Editing a nanobody against a Luteimonas zinc-finger protein

The starting design is a nanobody, a single antibody domain, set against a zinc-finger-containing protein from Luteimonas. The target sequence may be just one domain of that protein.

Target: MRLRRRRRPVRTRRERERAIPRVACPYCCRPAALLHSQSRGYPYPANWGPAWKCATCDACIRCYAGSERPLGSLANAETREWRRRAHAALDAFWRDGGMSRSAAYRWMAKAMGLTKAEAHIGRMDPEACRQLIELIGRRER

Starting design: QVQLVESGGGLVQAGGSLRLSCAASGFAVPPIGMAWYRQAPGKEREWVAAIFVSDGDTKYADSVKGRFTISRDNAKNTVYLQMNSLKPEDTAVYYCYVSRLLEYWGQGTQVTVSA

In silico complex, binder last:
């Protein structure tokens, strides 16, 4: 006689909505929705993997490859543009400056008064991105 | 370092009022959104209310609309939850939540509503 393994109950939609969010929208602080490429409202090209989205705030973020872990905090269109500019500035800074990427992130953390865990462009809003770009500009002068 | 300091919890009879506050400090940049969550005994933590720092817009869970008001002191990064017409079902630990560069939670403050 073969013993059947008991399966853990899957949470209902209502129970999932009441739980502590795995990922919250930074704008409304409500739980974000995990979307796959087939989901209605999926905001990326089809082969870009899972994404977290807040429909109310029109904000989204991609996940690490093969994962549901977000690359950073959800971002609306303005924030995504600022993060792109901040990334470009920091990348140019360390590539041209003869330092490692790790050293550039340590410098950024110190210059902005952030812990190592906080020093992540993928979590910045437009003002934090603007501050970083300004600090890079001052150092290059 | 980041600190969230909650206060204002306590014991109150049904129909009464309480005002919770959460003072946020130690942020290198201002928070984007501030919120209250609560966790009743034997239940999962649930979202209660949020305020957007940039424009002061507010959102509420259906269970508290018309009874609770979230507000913010713009000068001090302090968020408040005015709780009116309290019911025994509102009994919970109330947590301040702040989303910025990381996810930050307060220690919680107990609210107990007796029948």
């Amino acid at each position: 006689m073969r013993l059947r393994r008991r399966r853990r109950p899957v949470r209902t939609r209502r129970e999932r909505e009441r739980a502590i969010p795995r990922v919250a929208c930074p704008y409304c602080c409500r739980p974000a929705a995990l979307l796959h490429s087939q989901s209605r409202g999926y905001p990326y090209p089809a082969n870009w993997g899972p994404a977290w989205k807040c429909a109310t705030c029109d904000a989204c973020i991609r996940c690490y490859a093969g994962s549901e872990r977000p690359l950073g905090s959800l971002a609306n269109a303005e924030t995504r543009e600022w993060r792109r500019r901040a990334h470009a500035a920091l990348d140019a800074f360390w590539r041209d400056g003869g330092m490692s990427r790790s050293a550039a992130y340590r410098w950024m953390a110190k210059a902005m008064g952030l812990t190592k865990a906080e020093a992540h462009i993928g979590r910045m809003d437009p003002e934090a991105c603007r501050q970083l770009i300004e600090l890079i500009g001052r150092r290059e002068r | 370092q980041v600190q969230l300091v909650e206060s204002g919890g306590g014991l109150v009879q049904a129909g009464g009022s309480l005002r919770l506050s959460c003072a946020a400090s130690g942020f290198a940049v201002p928070p984007i959104g501030m919120a209250w969550y609560r966790q009743a005994p034997g239940k999962e933590r649930e979202w209660v209310a949020a305020i957007f720092v940039s424009d002061g817009d507010t959102k509420y869970a259906d269970s508290v609309k018309g009874r609770f008001t979230i507000s913010r002191d713009n000068a001090k990064n302090t968020v408040y939850l005015q709780m009116n017409s309290l019911k025994p079902e509102d009994t919970a630990v109330y947590y301040c939540y702040v989303s910025r560069l990381l996810e930050y939670w307060g220690q919680g403050t107990q609210v107990t509503v007796s029948a």

All structures and effects on binding described here are computed, and none comes from an experiment. Residues are numbered sequentially along each chain, without an antibody numbering scheme.

The nanobody sits against a target loop containing P26, Y27, C28 and C29, using its framework as well as its three CDR loops. Binder I32 and F52 rest on this stretch, A35 and Y97 meet target C29, and binder G33 and Y37 hydrogen bond to the loop's backbone. Nearby, CDR3 reaches target A117, E118, R123 and D125.

What happens with R100K, in CDR3? Predicted affinity falls. Binder R100 packs against target D125 and forms a salt bridge with it, whereas the lysine version yields no reliable pose to inspect. Keeping the positive charge is evidently not enough to preserve the modelled complex, and the starting design remains the best design so far.

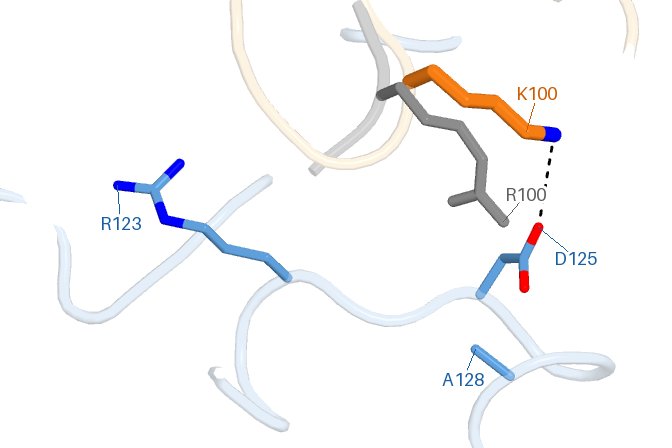
R100K near target R123, D125 and A128, with the old side chain in gray, the new one in orange and target residues in blue. Each close-up shows one of several predicted models, with close polar atoms joined by dashes; only those that persist from model to model count as bonds in the text.

How does V29F, in CDR1, fare? The modelled interface improves. The valine only grazes target A128 and Q131, while the phenylalanine packs against both and also reaches M112 and L114. The larger ring probably fills a mostly nonpolar patch that valine leaves open. Other contacts shift too: binder E103 gains a hydrogen bond to the backbone of target A24, while binder G33 loses its bond to P26 and E46 its salt bridge with R18. F29 is carried forward.

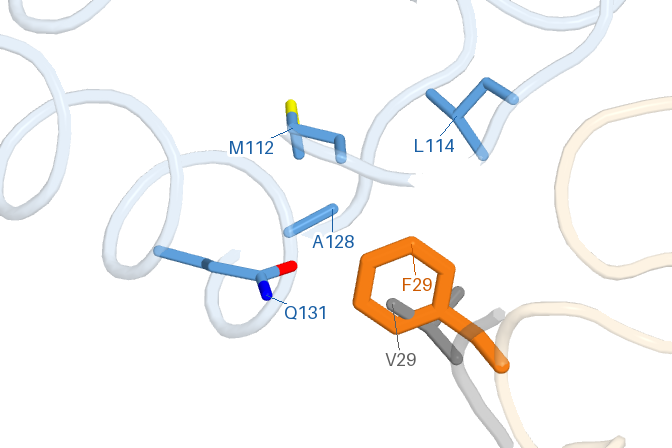
V29F with target M112, L114, A128 and Q131.

What does L101K do in CDR3? This design is expected to be a much weaker binder. The leucine lies against target L114, E118 and M124, but the lysine merely brushes R123, D125 and E127. Binder F29 also loses its hold on M112, L114 and A128. A charged tip seems to suit this greasy surface poorly, even with acidic residues close by, so L101 stays.

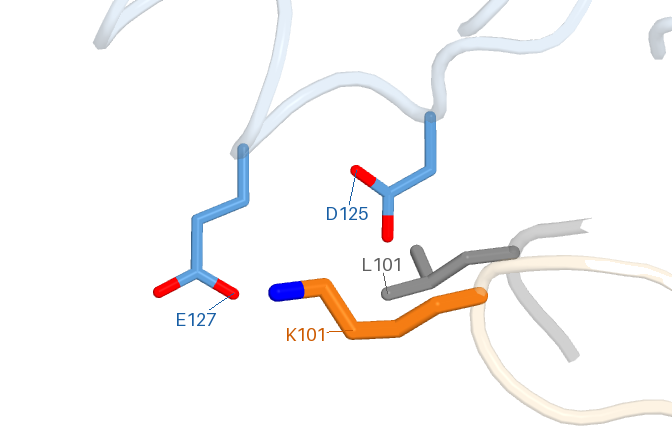
L101K with target D125 and E127, the old binder laid onto the new pose.

And A35S, at the end of CDR1? It is predicted to be very damaging. Alanine packs against target C29, and serine instead hydrogen bonds to that residue's backbone. Meanwhile binder Y97 comes away from C29, S99 from P26 and L102 from R123. The new bond apparently cannot repay the packing lost around it, and the edit is dropped.

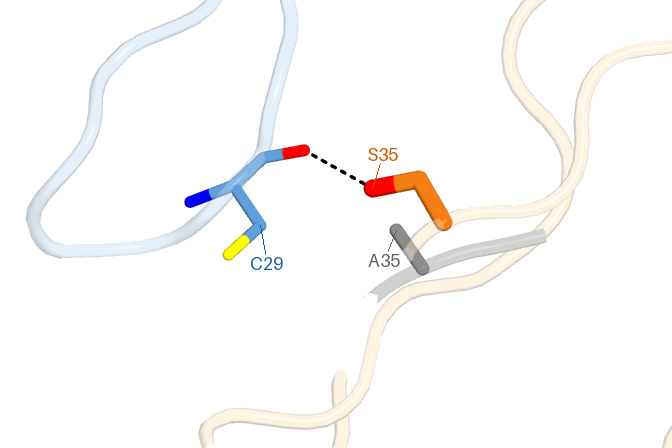
A35S beside target C29.

Where does Y97T, at the base of CDR3, lead? The modelled interface deteriorates sharply. The tyrosine rests on target A24 and C29, and with threonine the complex can no longer be placed with confidence. A short side chain presumably cannot cover the same surface, although there is no trustworthy pose to confirm this.

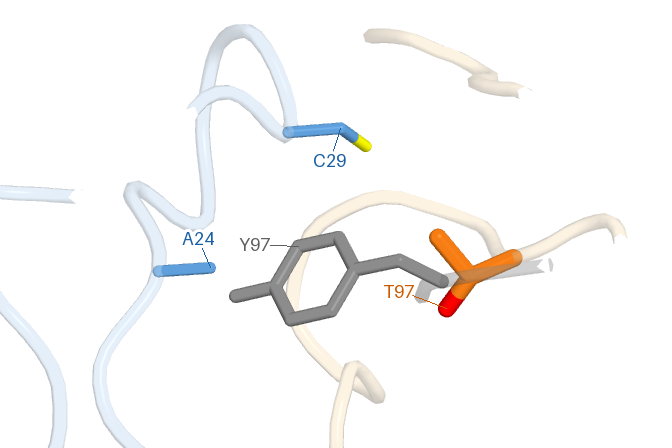
Y97T with target A24 and C29.

What comes of A28L, in CDR1? Predicted affinity drops. The alanine sits at the margin of target G113 and L114, and the leucine packs against G113 with no other contact reported lost. The contacts do not explain the decline, but they show that added packing need not make a better design. Alanine is retained.

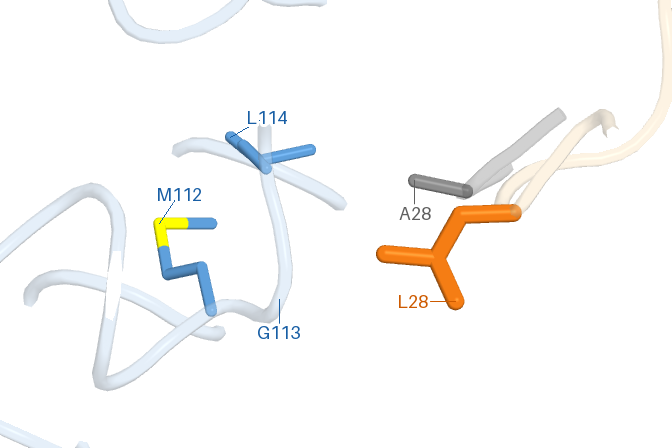
A28L near target M112, G113 and L114.

What is the effect of G33I, also in CDR1? A weaker binder is expected. Glycine hardly meets target C29, whereas isoleucine packs on both P26 and C29. Its neighbours rearrange: binder A35 loses C29, Y37 loses P31, and W47 moves from R30 to C29. The branched side chain may take up room the target loop needs, so G33 stays.

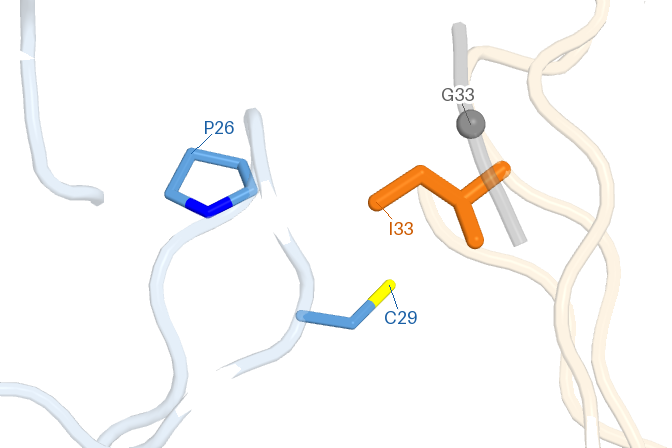
G33I with target P26 and C29.

How about I32Y, one position earlier? The edit is predicted to be damaging. In the best design so far, isoleucine packs against target D125, while the tyrosine lies on P26 and Y27 instead. Trading one contact area for the other may be a poor exchange, perhaps because the ring fits differently from a compact aliphatic group. Isoleucine is kept.

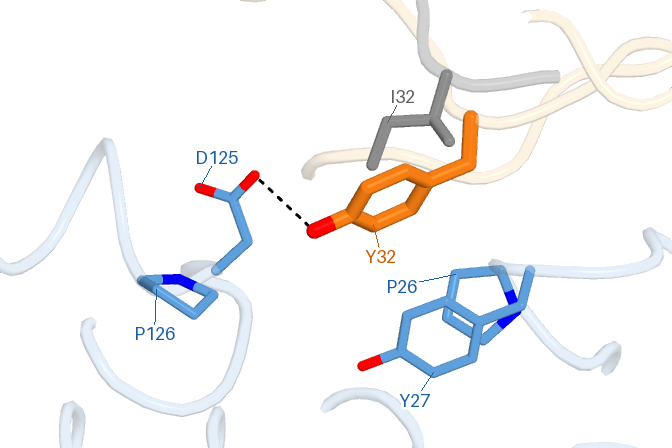
I32Y among target P26, Y27, D125 and P126.

What follows from Y97S? Predicted affinity falls steeply. The tyrosine's packing on target A24 and C29 gives way, as with threonine, to a complex with no dependable pose. Both replacements keep a hydroxyl, which suggests that this group is of little use without the ring that carries it.

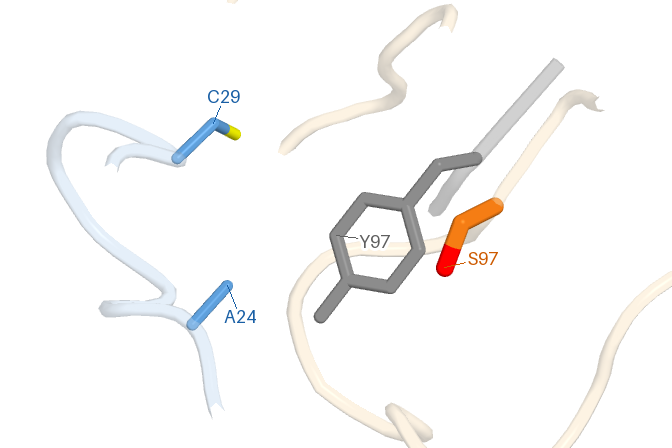
Y97S with target A24 and C29.

How does Y97H compare? It too is expected to bind far more weakly than the best design so far. Histidine only skims target A24 and gives up the packing on C29. Binder A35 and Y37 lose their contacts with C29, and S99 leaves P26, although L101 gains a backbone hydrogen bond to target R123. A smaller, more polar ring seems unable to support this cluster, so Y97 remains.

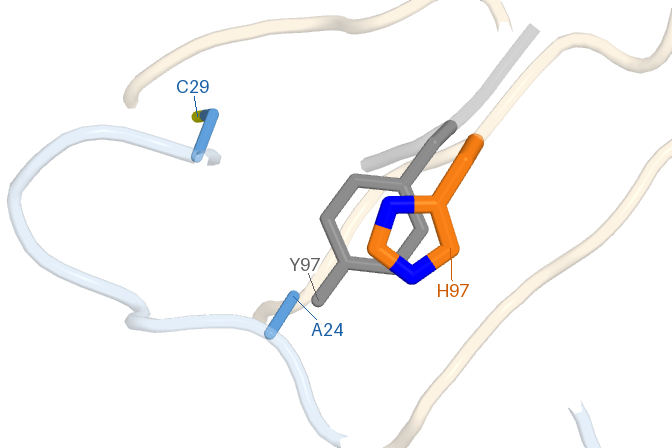
Y97H with target A24 and C29.

What does F52I bring to CDR2? The edit is predicted to be advantageous. Phenylalanine packs against target Y27 and C28, while isoleucine makes only glancing contact with Y27. The contacts offer no clear reason for the gain, though close aromatic packing here appears dispensable. With I52, this becomes the best design so far.

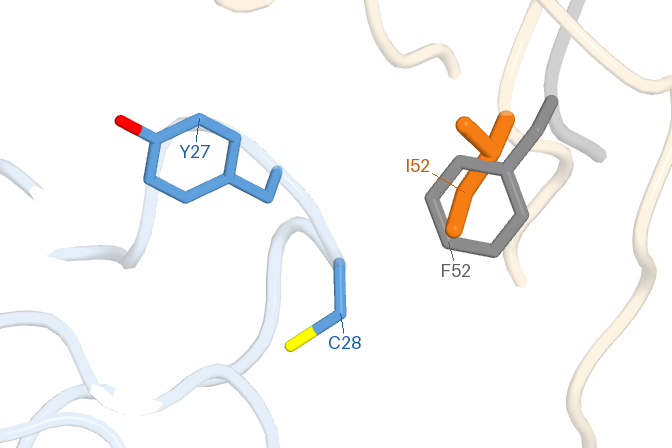
F52I with target Y27 and C28.

What if that position changes again, with I52R? Predicted affinity rises. Like isoleucine, the arginine scarcely reaches target Y27, and it forms no salt bridge. Elsewhere, binder S99 gains a hydrogen bond to the backbone of target P26, and binder R45 loses its packing on A19. The benefit may be indirect, with both replacements for phenylalanine letting the target loop settle differently. R52 is carried forward.

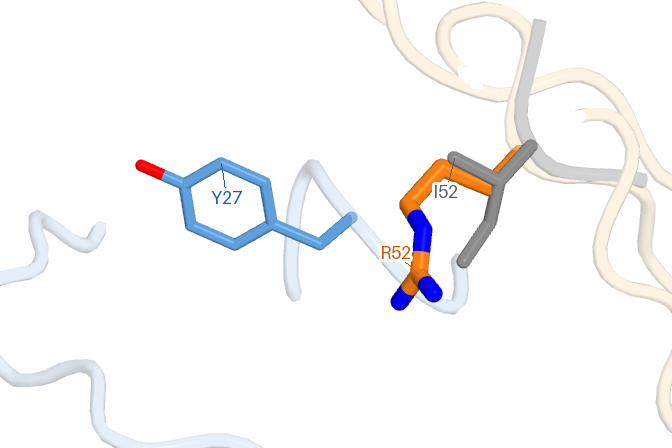
I52R beside target Y27.

What does I32V do in CDR1? The modelled interface deteriorates. By now the isoleucine packs on target P26, Y27 and D125, and valine, one carbon smaller, only brushes them. Backbone hydrogen bonds from binder W47 to target C28 and from binder S99 to P26 disappear, as does L102's packing on R123. Taken with the tyrosine result, this suggests that isoleucine has the size and shape to span the two target loops, and it stays.

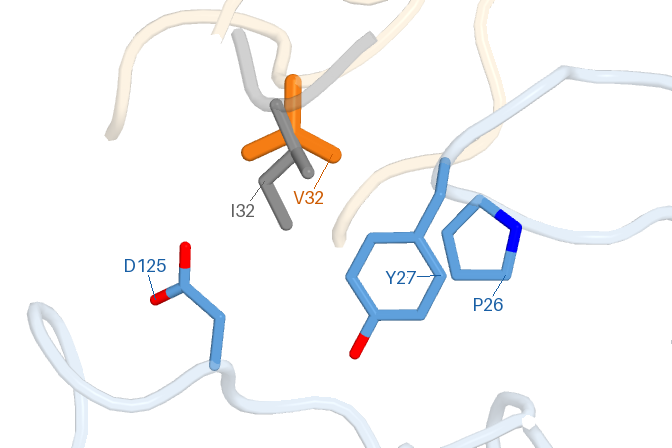
I32V with target P26, Y27 and D125.

How does A50V, in CDR2, turn out? The design is expected to be a weaker binder. Alanine lies lightly against target C28 and C29, whereas valine packs on R30. Binder A35 loses C29, and the hydrogen bonds from W47 and S99 to the target backbone vanish. The extra bulk probably nudges the loop out of place, so alanine is kept.

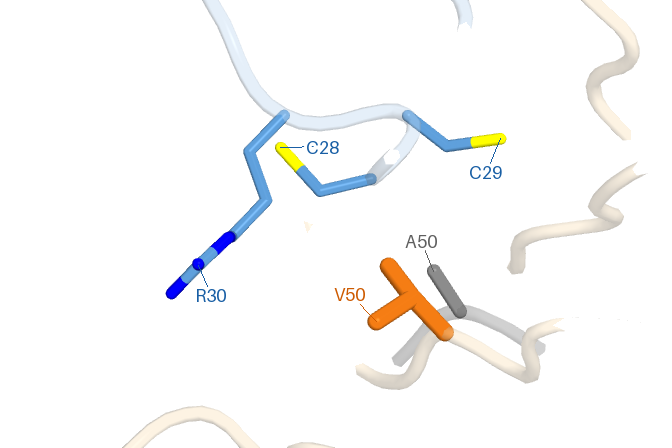
A50V with target C28, C29 and R30.

What results from A35I? Predicted affinity falls a long way. Isoleucine packs on target C29 as alanine does, but the whole pose shifts. Binder Y37 gives up P21 and its hydrogen bond to C29 for a bond to the backbone of R22. Binder W47 picks up contacts with C29 and P31, while I32 loses Y27. Since serine also fares badly, position 35 seems to need a side chain that is both small and nonpolar, and A35 stays.

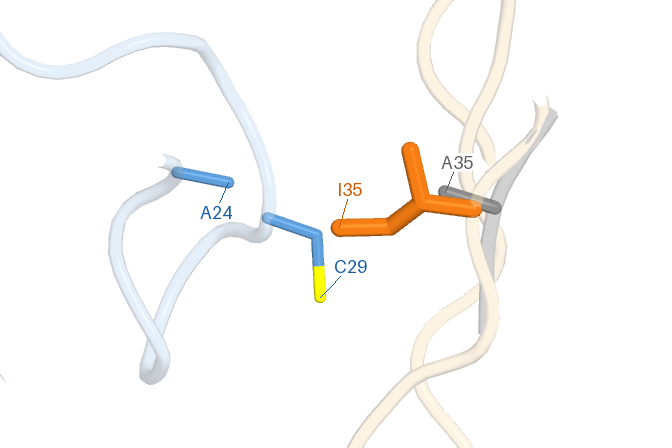
A35I with target A24 and C29, the old binder laid onto the new pose.

What happens with R100S, in CDR3? The modelled interface improves. The arginine's salt bridge with target D125 is gone, and serine makes only faint contact with R123. These contacts do not account for the gain. Since lysine fared worse in the starting design, one possibility is that a short, neutral residue lets CDR3 settle more easily than a long, charged one. S100 is kept.

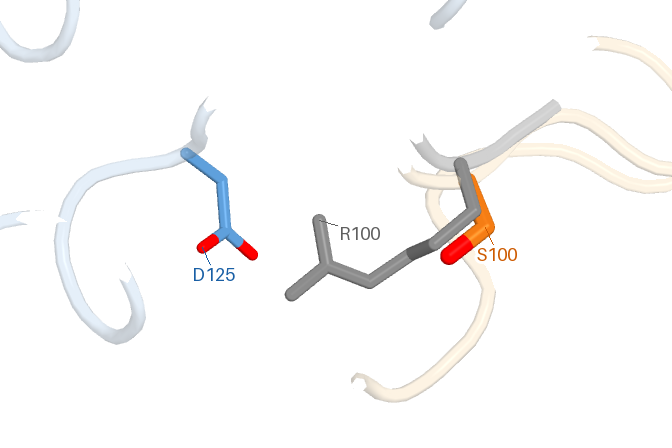
R100S near target D125.

This last design is the best overall. It differs from the start by V29F, F52R and R100S, has a confidently modelled interface, and is expected to be a much stronger binder.

Final design: QVQLVESGGGLVQAGGSLRLSCAASGFAFPPIGMAWYRQAPGKEREWVAAIRVSDGDTKYADSVKGRFTISRDNAKNTVYLQMNSLKPEDTAVYYCYVSSLLEYWGQGTQVTVSA

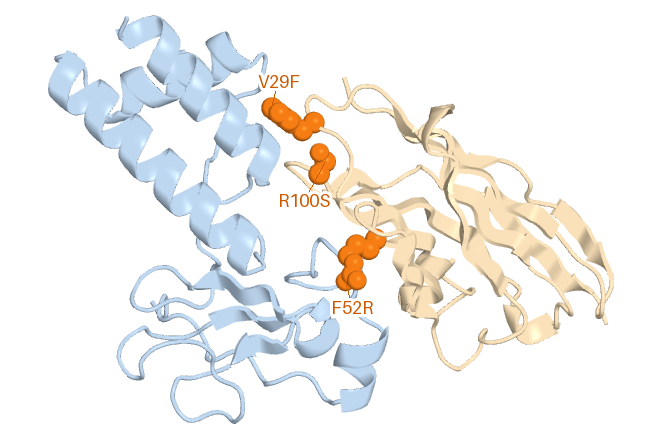
The whole final complex, with the target in pale blue, the binder in pale orange and the side chains that differ from the start as orange spheres.

The predictions favor a binder that cradles the target loop from P26 to R30. That means tyrosine at binder position 97 against target C29, isoleucine at 32 against P26 and Y27, and small residues at G33, A35 and A50 to leave the loop room. Binder G33, Y37, W47 and S99 hydrogen bond to its backbone in the final model.

On the neighbouring surface, the predictions favor hydrophobic side chains: phenylalanine at binder position 29 against target M112, L114, A128 and Q131, and leucine at 101 against L114, E118 and M124. Binder L102 adds packing, E103 pairs with target R123 and Y104 hydrogen bonds to E118, though these three were never edited. Arginine at binder position 52 and serine at 100 are preferred despite making little contact.

The predictions argue against added bulk at binder positions 28, 33, 35 and 50, a hydroxyl at 35, lysine at 100 or 101, tyrosine or valine at 32, and smaller polar replacements for Y97. On this target, a new local contact tends to count for less than preserving the fit around C29.